Tuning a minibinder against a Chryseobacterium ABC transporter permease

A histidine sits in a loop of this ABC transporter permease from Chryseobacterium, close to a strand with an exposed backbone. Together with a neighbouring helix, they form the site for a minibinder of 83 residues. Every structure and outcome here is a computed prediction, and none is a laboratory measurement.

Target sequence: MELKEDNIINIHHFLPHREPMLMADYILELTPENVITSFVITSDNIFVQNDQFVEAGLIEHSAQTSSSILGQSFFANPESNTKVIGFITNIKKIEIFGLPKVGDKIISKASLISQYENICNIFCETFLGEQLLIRTEISLFIQELKS

Starting binder: GKTAEEQLEEQYQKYKKKYKNPEIQELIDEGYEIAKKAIKLYKEKEEDEIYQELHHPRKIKNEKGEKEWVVINFIVYQPKENQ

Backbone model:
């Protein structure tokens, strides 16, 4: 999926998270194994302290980006009566190299590492321009719900 | 079913009983306060359904004396009423 202004996807449609805990804005790319998101840091964000988006916010952003890979079942099959809910069971191998500030636009890239039954392992990295801010591995538990 | 506040309180009490390390106790308290604030804000904006998944972190020394990120999760879901 190429990234154009007209083709970006509001992540609200792919995650159950809402304000004040929604920490991603748009999906810029979505494939079966990869997702790219964007997020602009605003001054009213619950994780902003002294104009800086703190570690807790970066970790939450990474988790939501990784979870949005699961939204592909809804996107590929929008008329399905089956709803997929992913619960993050583990966030590990966290390395933080810097924090963004209010006004910054951060880009996250998440890749499926492995899937075994209902457990997905995902590698996520977040960038400000060319600067790597955080990398982590996230485990999701996938549960199907029928409506 | 249980309200978001009831679910949050149960998780908080479980964590406070499970972990005795003072730094983890502080982590639990911090996450709990953030989660309560978030639930209050949810109700001010969208009152019928609450989904909150908070992964609250702190760097804490492990058994080898190295600092590592420890994460405490608070996950609550209060669906729309009238089901």
């Amino acid at each position: 999926m190429e990234l154009k202004e007209d083709n970006i996807i509001n992540i609200h449609h792919f995650l159950p998270h809402r304000e004040p805990m929604l920490m991603a804005d748009y999906i810029l790319e979505l494939t079966p194994e990869n997702v790219i998101t964007s997020f602009v840091i605003t001054s009213d964000n619950i994780f902003v302290q002294n104009d800086q988006f703190v570690e807790a916010g970066l970790i939450e952003h990474s988790a939501q980006t990784s979870s949005s890979i699961l939204g592909q079942s809804f996107f590929a099959n929008p008329e399905s009566n089956t709803k997929v809910i992913g619960f993050i069971t583990n966030i590990k191998k966290i390395e933080i190299f810097g924090l963004p500030k209010v006004g910054d636009k951060i880009i996250s890239k998440a890749s499926l590492i492995s899937q075994y039954e209902n457990i997905c392992n995902i590698f996520c990295e977040t960038f400000l321009g060319e600067q790597l801010l955080i990398r982590t591995e996230i485990s999701l538990f996938i549960q199907e719900l029928k409506s | 079913g249980k309200t978001a506040e009831e679910q949050l309180e149960e998780q908080y009490q479980k964590y406070k009983k499970k972990y005795k390390n003072p730094e983890i106790q502080e982590l639990i308290d911090e996450g709990y306060e953030i989660a309560k604030k978030a639930i209050k804000l949810y109700k001010e904006k969208e009152e019928d359904e609450i989904y909150q998944e908070l992964h609250h972190p702190r760097k804490i020394k492990n058994e080898k004396g190295e600092k590592e990120w420890v994460v405490i999760n608070f996950i609550v879901y209060q669906p729309k009423e009238n089901q």

The binder's second helix lies against the target loop holding His17, Pro20 and Met21. Its two strands reach from that loop across the target's Phe87 and Ile88 to Glu60 and Ile94. Each step mutates the best design so far, called the parent sequence, and only improvements are carried forward. All mutations are in the binder.

Is L41I/Y42K/H55R/N73Y a gain, a loss or neutral for predicted binding? A large loss. In the parent sequence, Leu41 and Tyr42 rest on the target's Pro20, and Tyr42 hydrogen-bonds to the backbone of target Arg18. Binder His55 lies against the target's Ile88 and Ile91, while binder Asn73 only grazes Ile88. The variant has no reliable placement, and the blame cannot be divided among the mutations.

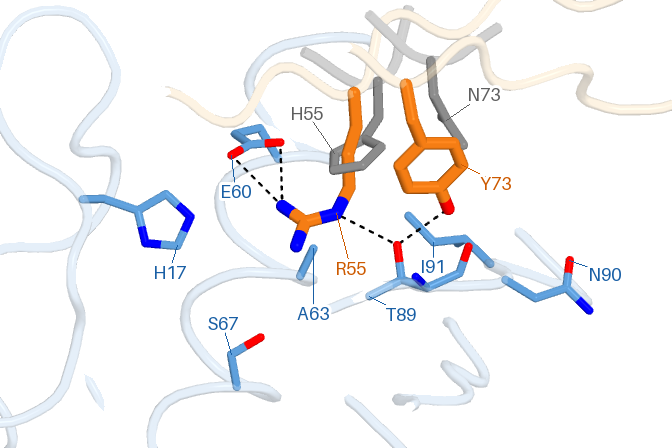
H55R and N73Y near target Glu60, Thr89 and Ile91, with old side chains gray, new ones orange and target residues blue. The close-ups each come from a single predicted structure, whose polar contacts are dashed; the text counts only contacts that most of the models share.

True or false: with V71K, is the binder predicted to bind less well than the parent sequence? True, by a wide margin. Val71, on the binder's second strand, just brushes the target's Ile91 and Ile94. With lysine, no convincing complex emerges, perhaps because a long, charged side chain fits poorly beside those hydrocarbon groups.

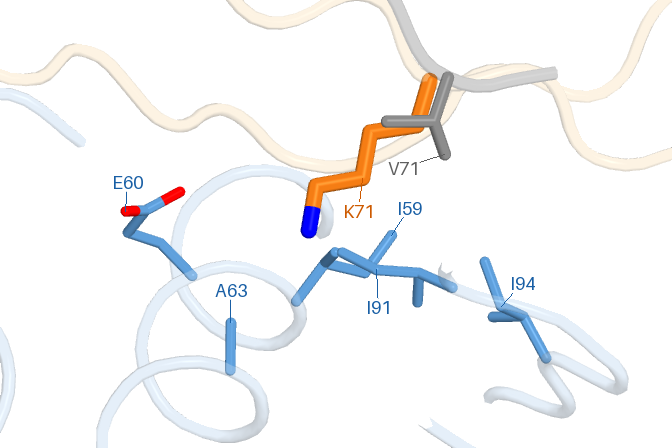
V71K overlaid on the parent pose, near target Ile59, Ile91 and Ile94.

What happens to predicted binding if we go with W69E? It gets much weaker. The binder's Trp69 spreads its ring over the target's Glu55, Ile94 and Ile96. Glutamate offers little nonpolar surface and would bring a negative charge toward Glu55, which may be why the binder's position becomes uncertain.

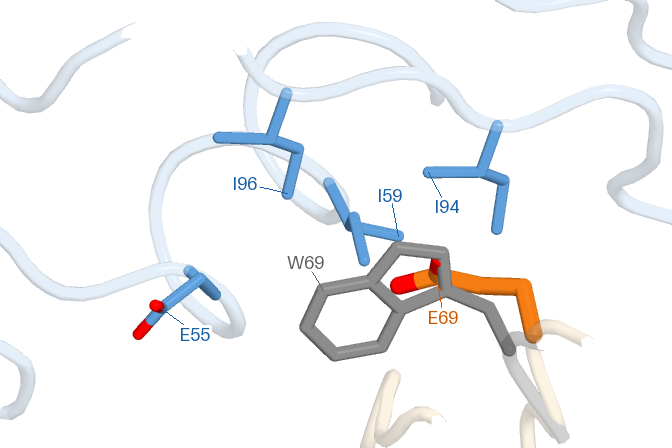
W69E overlaid on the parent pose, near target Glu55, Ile94 and Ile96.

Does K37F/E53K/L54W/W69V count as a gain, a loss or neutral? A large predicted loss. Binder Lys37 has no lasting contact, but binder Glu53 hydrogen-bonds to the target's His17 and Ile88 backbone, and its neighbour Leu54 nestles against target Met21 and Phe87. Reversing a charge, enlarging the leucine and shrinking the tryptophan could each hurt, and there is no dependable pose to tell them apart.

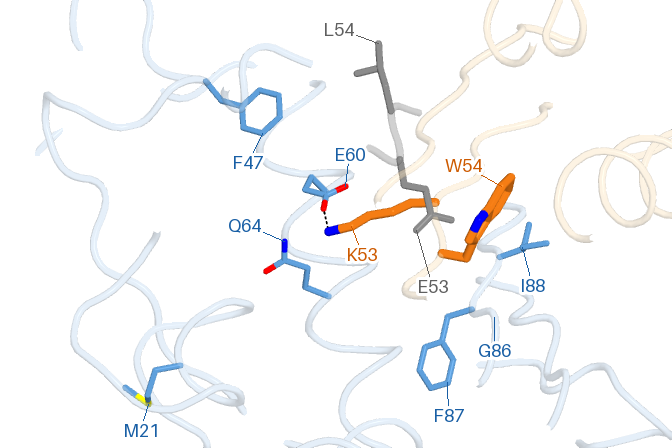
E53K and L54W near target Met21, Phe47 and Ile88.

True or false: does E53P leave predicted binding below that of the parent sequence? True, far below. Proline cannot replace the polar side chain of binder Glu53, and it lacks the backbone NH that strands use for pairing. Either change might undo the hydrogen bonds to target His17 and Ile88, and the variant finds no clear seat.

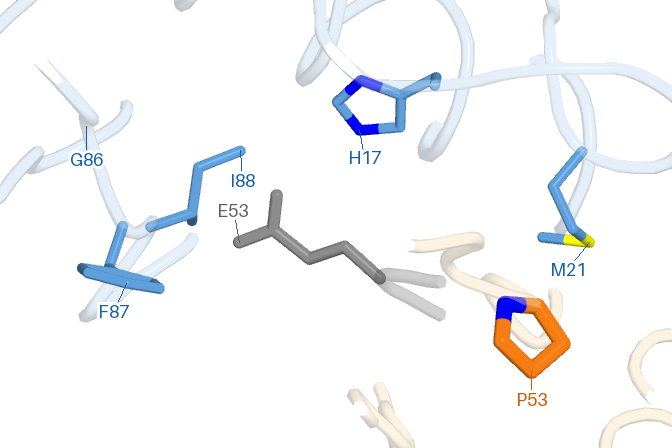
E53P overlaid on the parent pose, near target His17 and Ile88.

What becomes of binding with I34M/K37P/E53K/I75T? It is predicted to weaken, and the docking is unresolved. In the parent sequence, Ile34 skims the target's Ile46 and Phe47, and Ile75 leans on target Phe87. Losing the binder's Glu53 is a plausible cause, as is putting proline in its second helix, but neither is tested alone here.

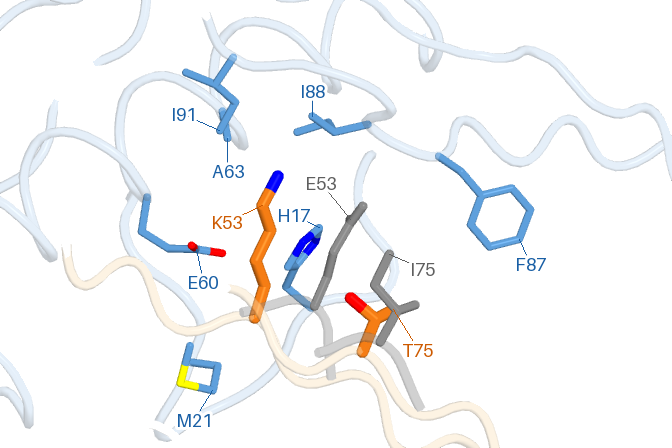
E53K and I75T overlaid on the parent pose, near target His17, Phe87 and Ile88.

Gain, loss or neutral: where does L41V/K45H/E53D/N73L fall? It is a large predicted loss, with no trustworthy pose. Aspartate keeps the charge of binder Glu53 but may be too short to reach target His17. The other mutations alter the binder's contact with target Pro20 and its faint touches on Glu19 and Ile88, so the cause stays open.

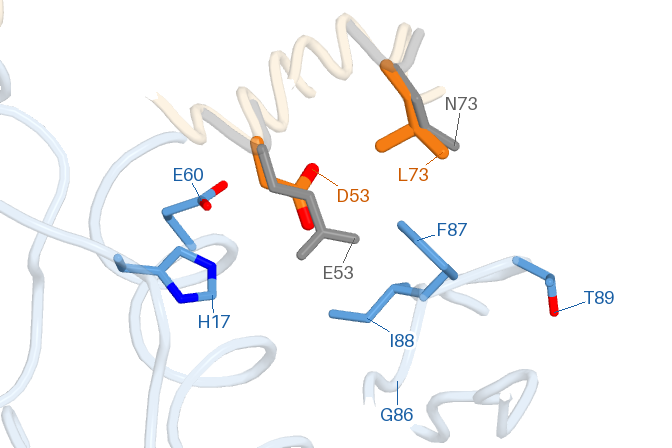
E53D and N73L overlaid on the parent pose, near target His17, Ile88 and Thr89.

True or false: is W69K expected to bind less well than the parent sequence? True, it falls behind. Lysine could in principle pair with the target's Glu55, yet no firm pose appears. Since both charges fare worse than tryptophan, the broad ring covering target Ile94 and Ile96 probably matters most.

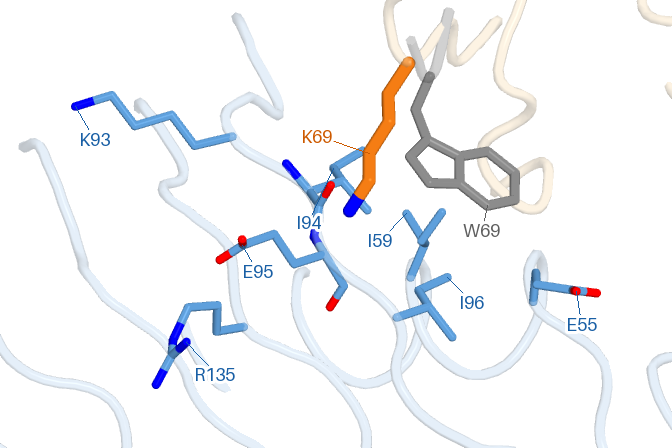
W69K overlaid on the parent pose, near target Glu55, Ile94 and Ile96.

What does I75M do to predicted binding? It weakens it. The binder's Ile75 rests against the target's Phe87, and with methionine the complex becomes uncertain. Both side chains are nonpolar, so the trouble may lie in methionine's extra length and flexibility.

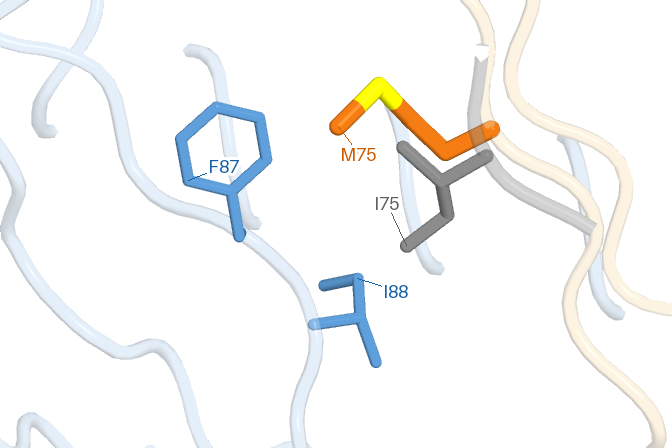
I75M beside target Phe87 and Ile88.

Would you call L41Y/Y51T/H55L/P57I a gain, a loss or neutral? The prediction is a large loss. Along the parent's first strand, Tyr51 covers target Pro16 and His17, His55 hydrogen-bonds through its backbone to target Glu60, and Pro57 fits against target Ala56 and Ile59. Changing these along with the leucine on target Pro20 leaves no credible placement and no single culprit.

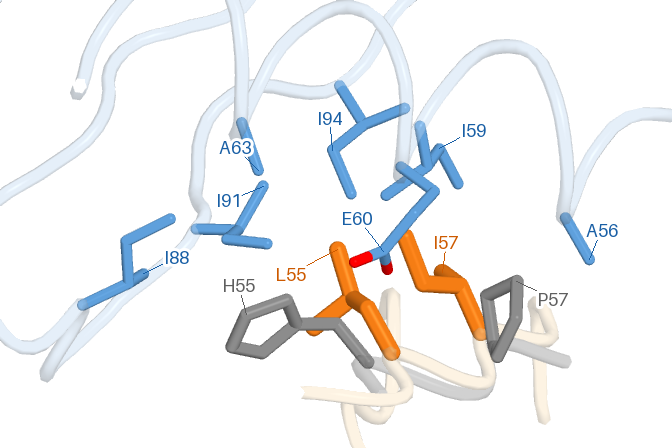
H55L and P57I overlaid on the parent pose, near target Ala56, Ile59 and Glu60.

True or false: with E53Q, does the binder fall short of the parent sequence? True, predicted binding is weaker and the pose is in doubt. Glutamine has nearly the shape of glutamate and can still hydrogen-bond, which suggests that the negative charge itself helps beside the target's His17.

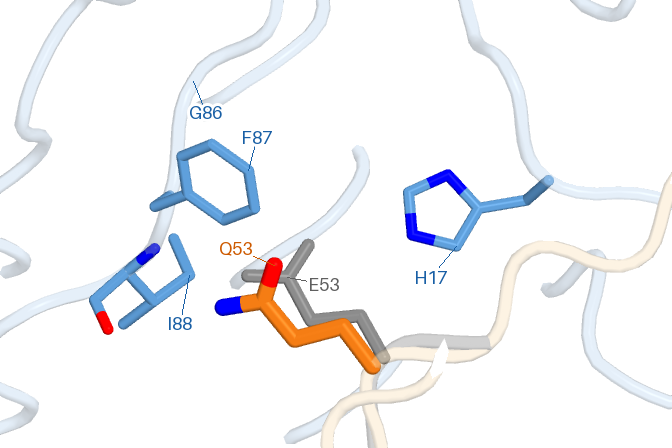
E53Q near target His17, Phe87 and Ile88.

What happens if we try E53V instead? Predicted binding drops, with no settled pose. Valine generally suits a strand, but its side chain cannot hydrogen-bond to target His17. Favoring the strand's shape is apparently not enough at this position.

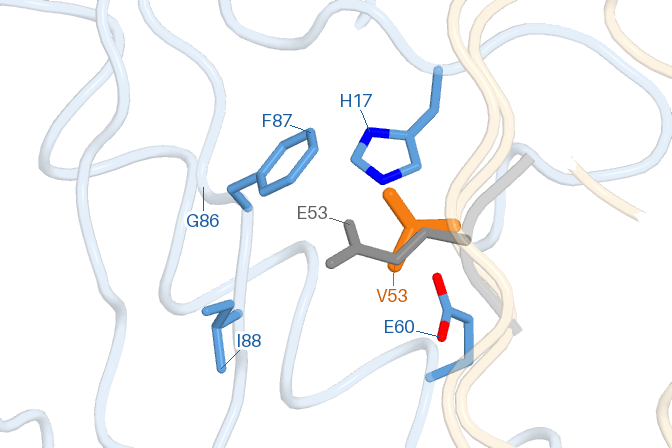
E53V near target His17, Gly86 and Ile88.

Is I75N a gain, a loss or neutral for predicted binding? A large gain, and this variant becomes the parent sequence. Binder Asn75 gives up the contact with target Phe87 and makes no steady replacement. Elsewhere, binder His55 gains packing and a further hydrogen bond with target Glu60, and binder Pro57 reaches target Glu55, while binder Tyr42 loses its bond to the target's Arg18 backbone. Releasing Phe87 may let the first strand settle closer to the target's helix.

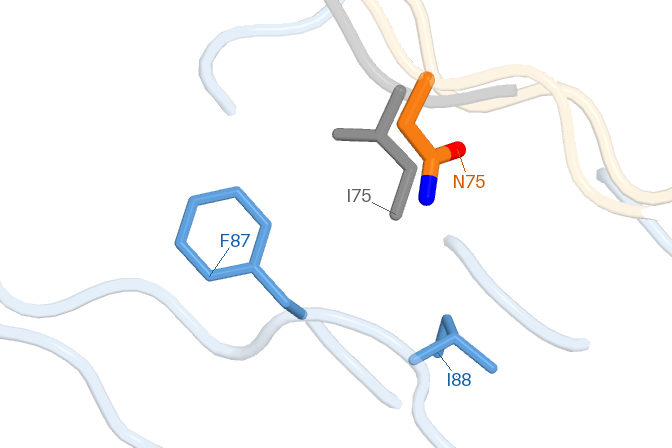
I75N beside target Phe87 and Ile88.

True or false: does H55T lower predicted binding relative to the new parent sequence? True, and sharply. Binder His55 now hydrogen-bonds to the target's Glu60 while pressing against Glu60, Ile88 and Ile91. Threonine is probably too short to do both jobs, and the binder loses its well-defined position.

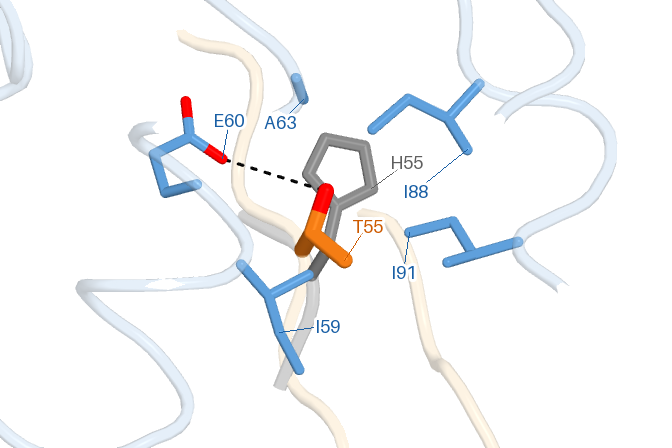
H55T among target Glu60, Ile88 and Ile91.

How does binding respond to N73Y alone? It is predicted to get much weaker. The binder's Asn73 hardly reaches the target's Ile88, so there is little direct contact to lose. The larger ring may be hard to accommodate in this parent sequence, but without a reliable pose the contacts do not explain the result.

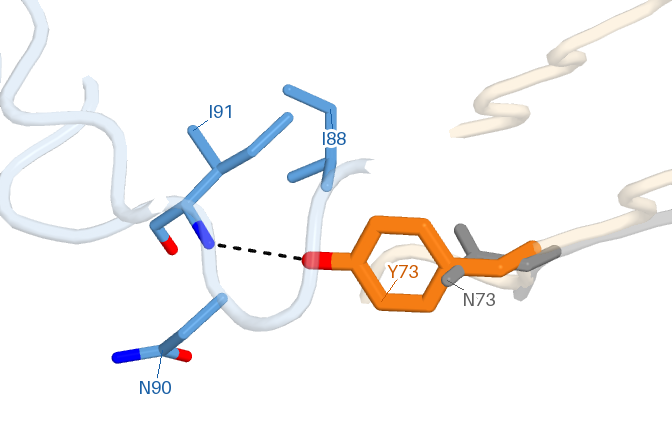
N73Y near target Ile88, Asn90 and Ile91.

Does L41K bring a gain, a loss or no change? A large predicted loss. Binder Lys41 still lies on target Pro20, as leucine did, and the differences appear farther away. The binder's Val71 and Asn75 pick up target Ile91 and Phe87 respectively, while its His55 and Pro57 lose their recently gained contacts with target Glu60 and Glu55. The binder seems to slip back toward its arrangement before I75N.

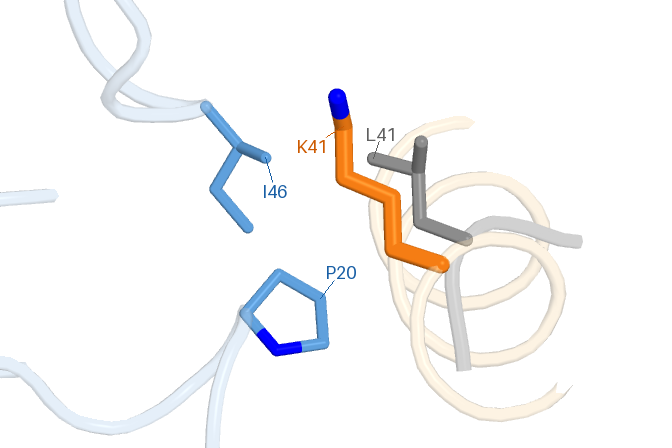
L41K beside target Pro20 and Ile46.

True or false: with Q52L, does the binder no longer match the parent sequence? False, it is predicted to bind better, and Q52L is kept alongside I75N. Both glutamine and leucine sit against the target's Met21 from the binder's first strand, and no other contacts change. A nonpolar leucine is plausibly a better companion for methionine than a polar amide.

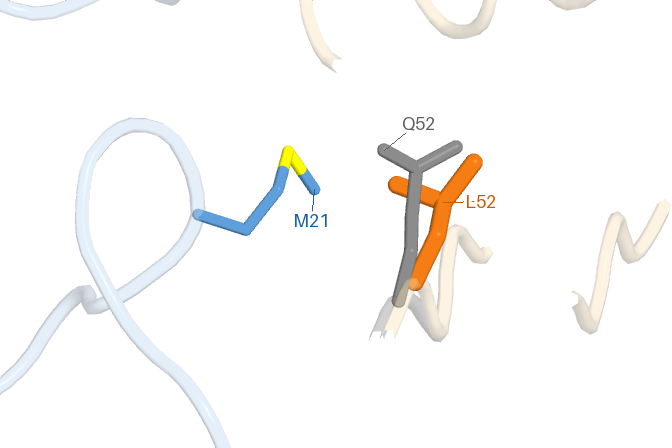
Q52L beside target Met21.

What happens to predicted binding with K18E/L41K/E47Y/N73Y? It improves, and all four mutations join the parent sequence. In a binder loop, Tyr47 lies against target Arg18 and hydrogen-bonds to the backbone of target Glu19. Binder Tyr73 stretches over the target's Ile88, Thr89 and Asn90 and bonds to its Ile91 backbone. Neither position had a steady contact just before. Binder Lys41 stays on target Pro20, binder Glu18 makes no lasting contact, and binder Ile34 lets go of target Phe47.

L41K and N73Y were each strongly unfavorable alone, so their effects seem to depend on the surrounding sequence, which now also includes Q52L. The tyrosines are an attractive explanation for the gain, but no variant isolates their share.

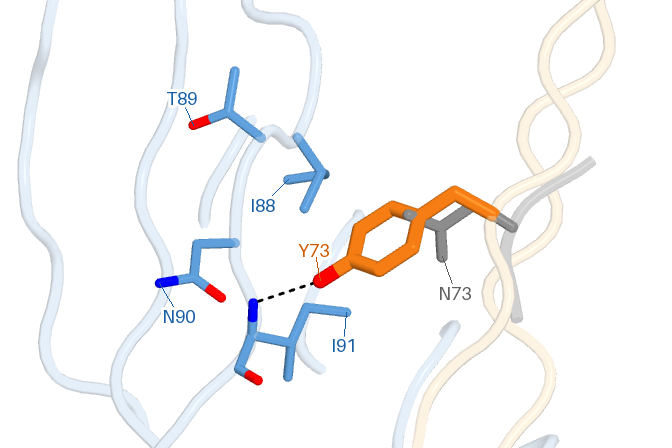
N73Y with target Ile88, Thr89, Asn90 and Ile91.

Is A38I/Y47F/E53K/L54A a gain, a loss or neutral? A large predicted loss, with no secure placement. Isoleucine may crowd the spot where binder Ala38 meets target Pro20 and Met21, and phenylalanine lacks the hydroxyl that probably links binder Tyr47 to target Glu19. E53K reverses the charge beside target His17, while L54A trims a side chain covering Met21. Any of these could contribute.

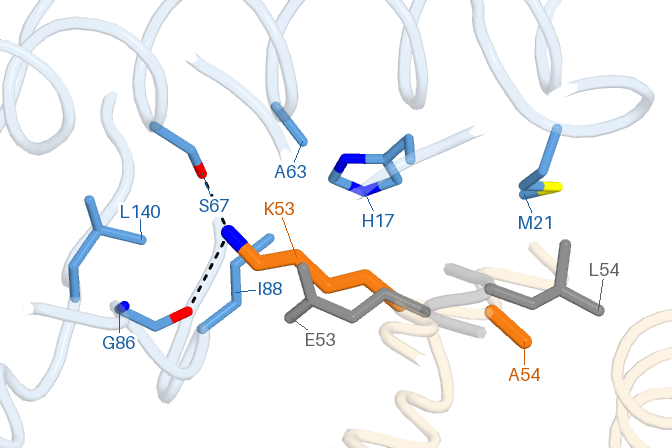
E53K and L54A near target His17, Met21 and Ile88.

The best design overall carries K18E/L41K/E47Y/Q52L/N73Y/I75N. Its interface is modelled with confidence, and it is predicted to bind far better than the starting binder.

Final sequence: GKTAEEQLEEQYQKYKKEYKNPEIQELIDEGYEIAKKAIKKYKEKEYDEIYLELHHPRKIKNEKGEKEWVVIYFNVYQPKENQ

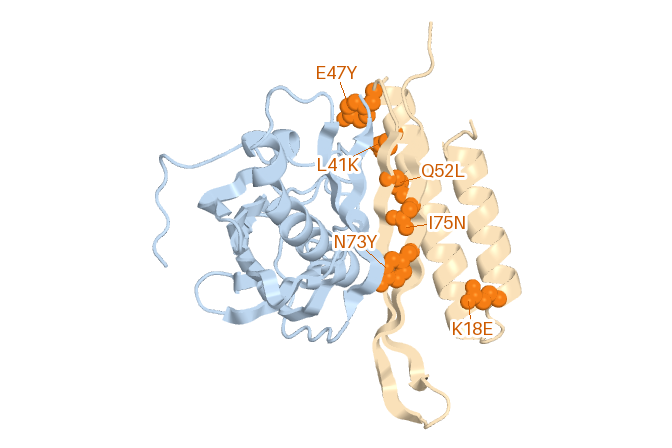
The final complex, with the target pale blue, the binder pale orange and side chains that differ from the start as orange spheres.

So what does this target want from a binder? At the centre, the predictions favor a strand with glutamate at position 53, bonded to target His17 and the Ile88 backbone, and histidine at 55, bridging target Glu60, Ile88 and Ile91. They also favor tryptophan at binder position 69, over target Ile94 and Ile96. Every single substitution tried at these three positions weakens predicted binding.

Around the target's loop, the favored binder places Ala38 and Leu54 against Met21, with leucine preferred to glutamine at its own position 52. Its Tyr42, Tyr47 and Tyr73 each combine ring packing with a hydrogen bond to the target's backbone, while its Tyr51 covers target Pro16 and His17 and its Pro57 meets the target's helix. Apart from Leu52, the case for these residues rests on modelled contacts and combined mutations.

The predictions argue against lysine or glutamate at binder position 69, lysine at 71, and replacing Glu53 even with glutamine. At binder position 75 they prefer a small, polar asparagine to isoleucine or methionine, even at the cost of a contact. They support Lys41 and Tyr73 only in the company of the other retained mutations, so neither should be copied into another binder on its own.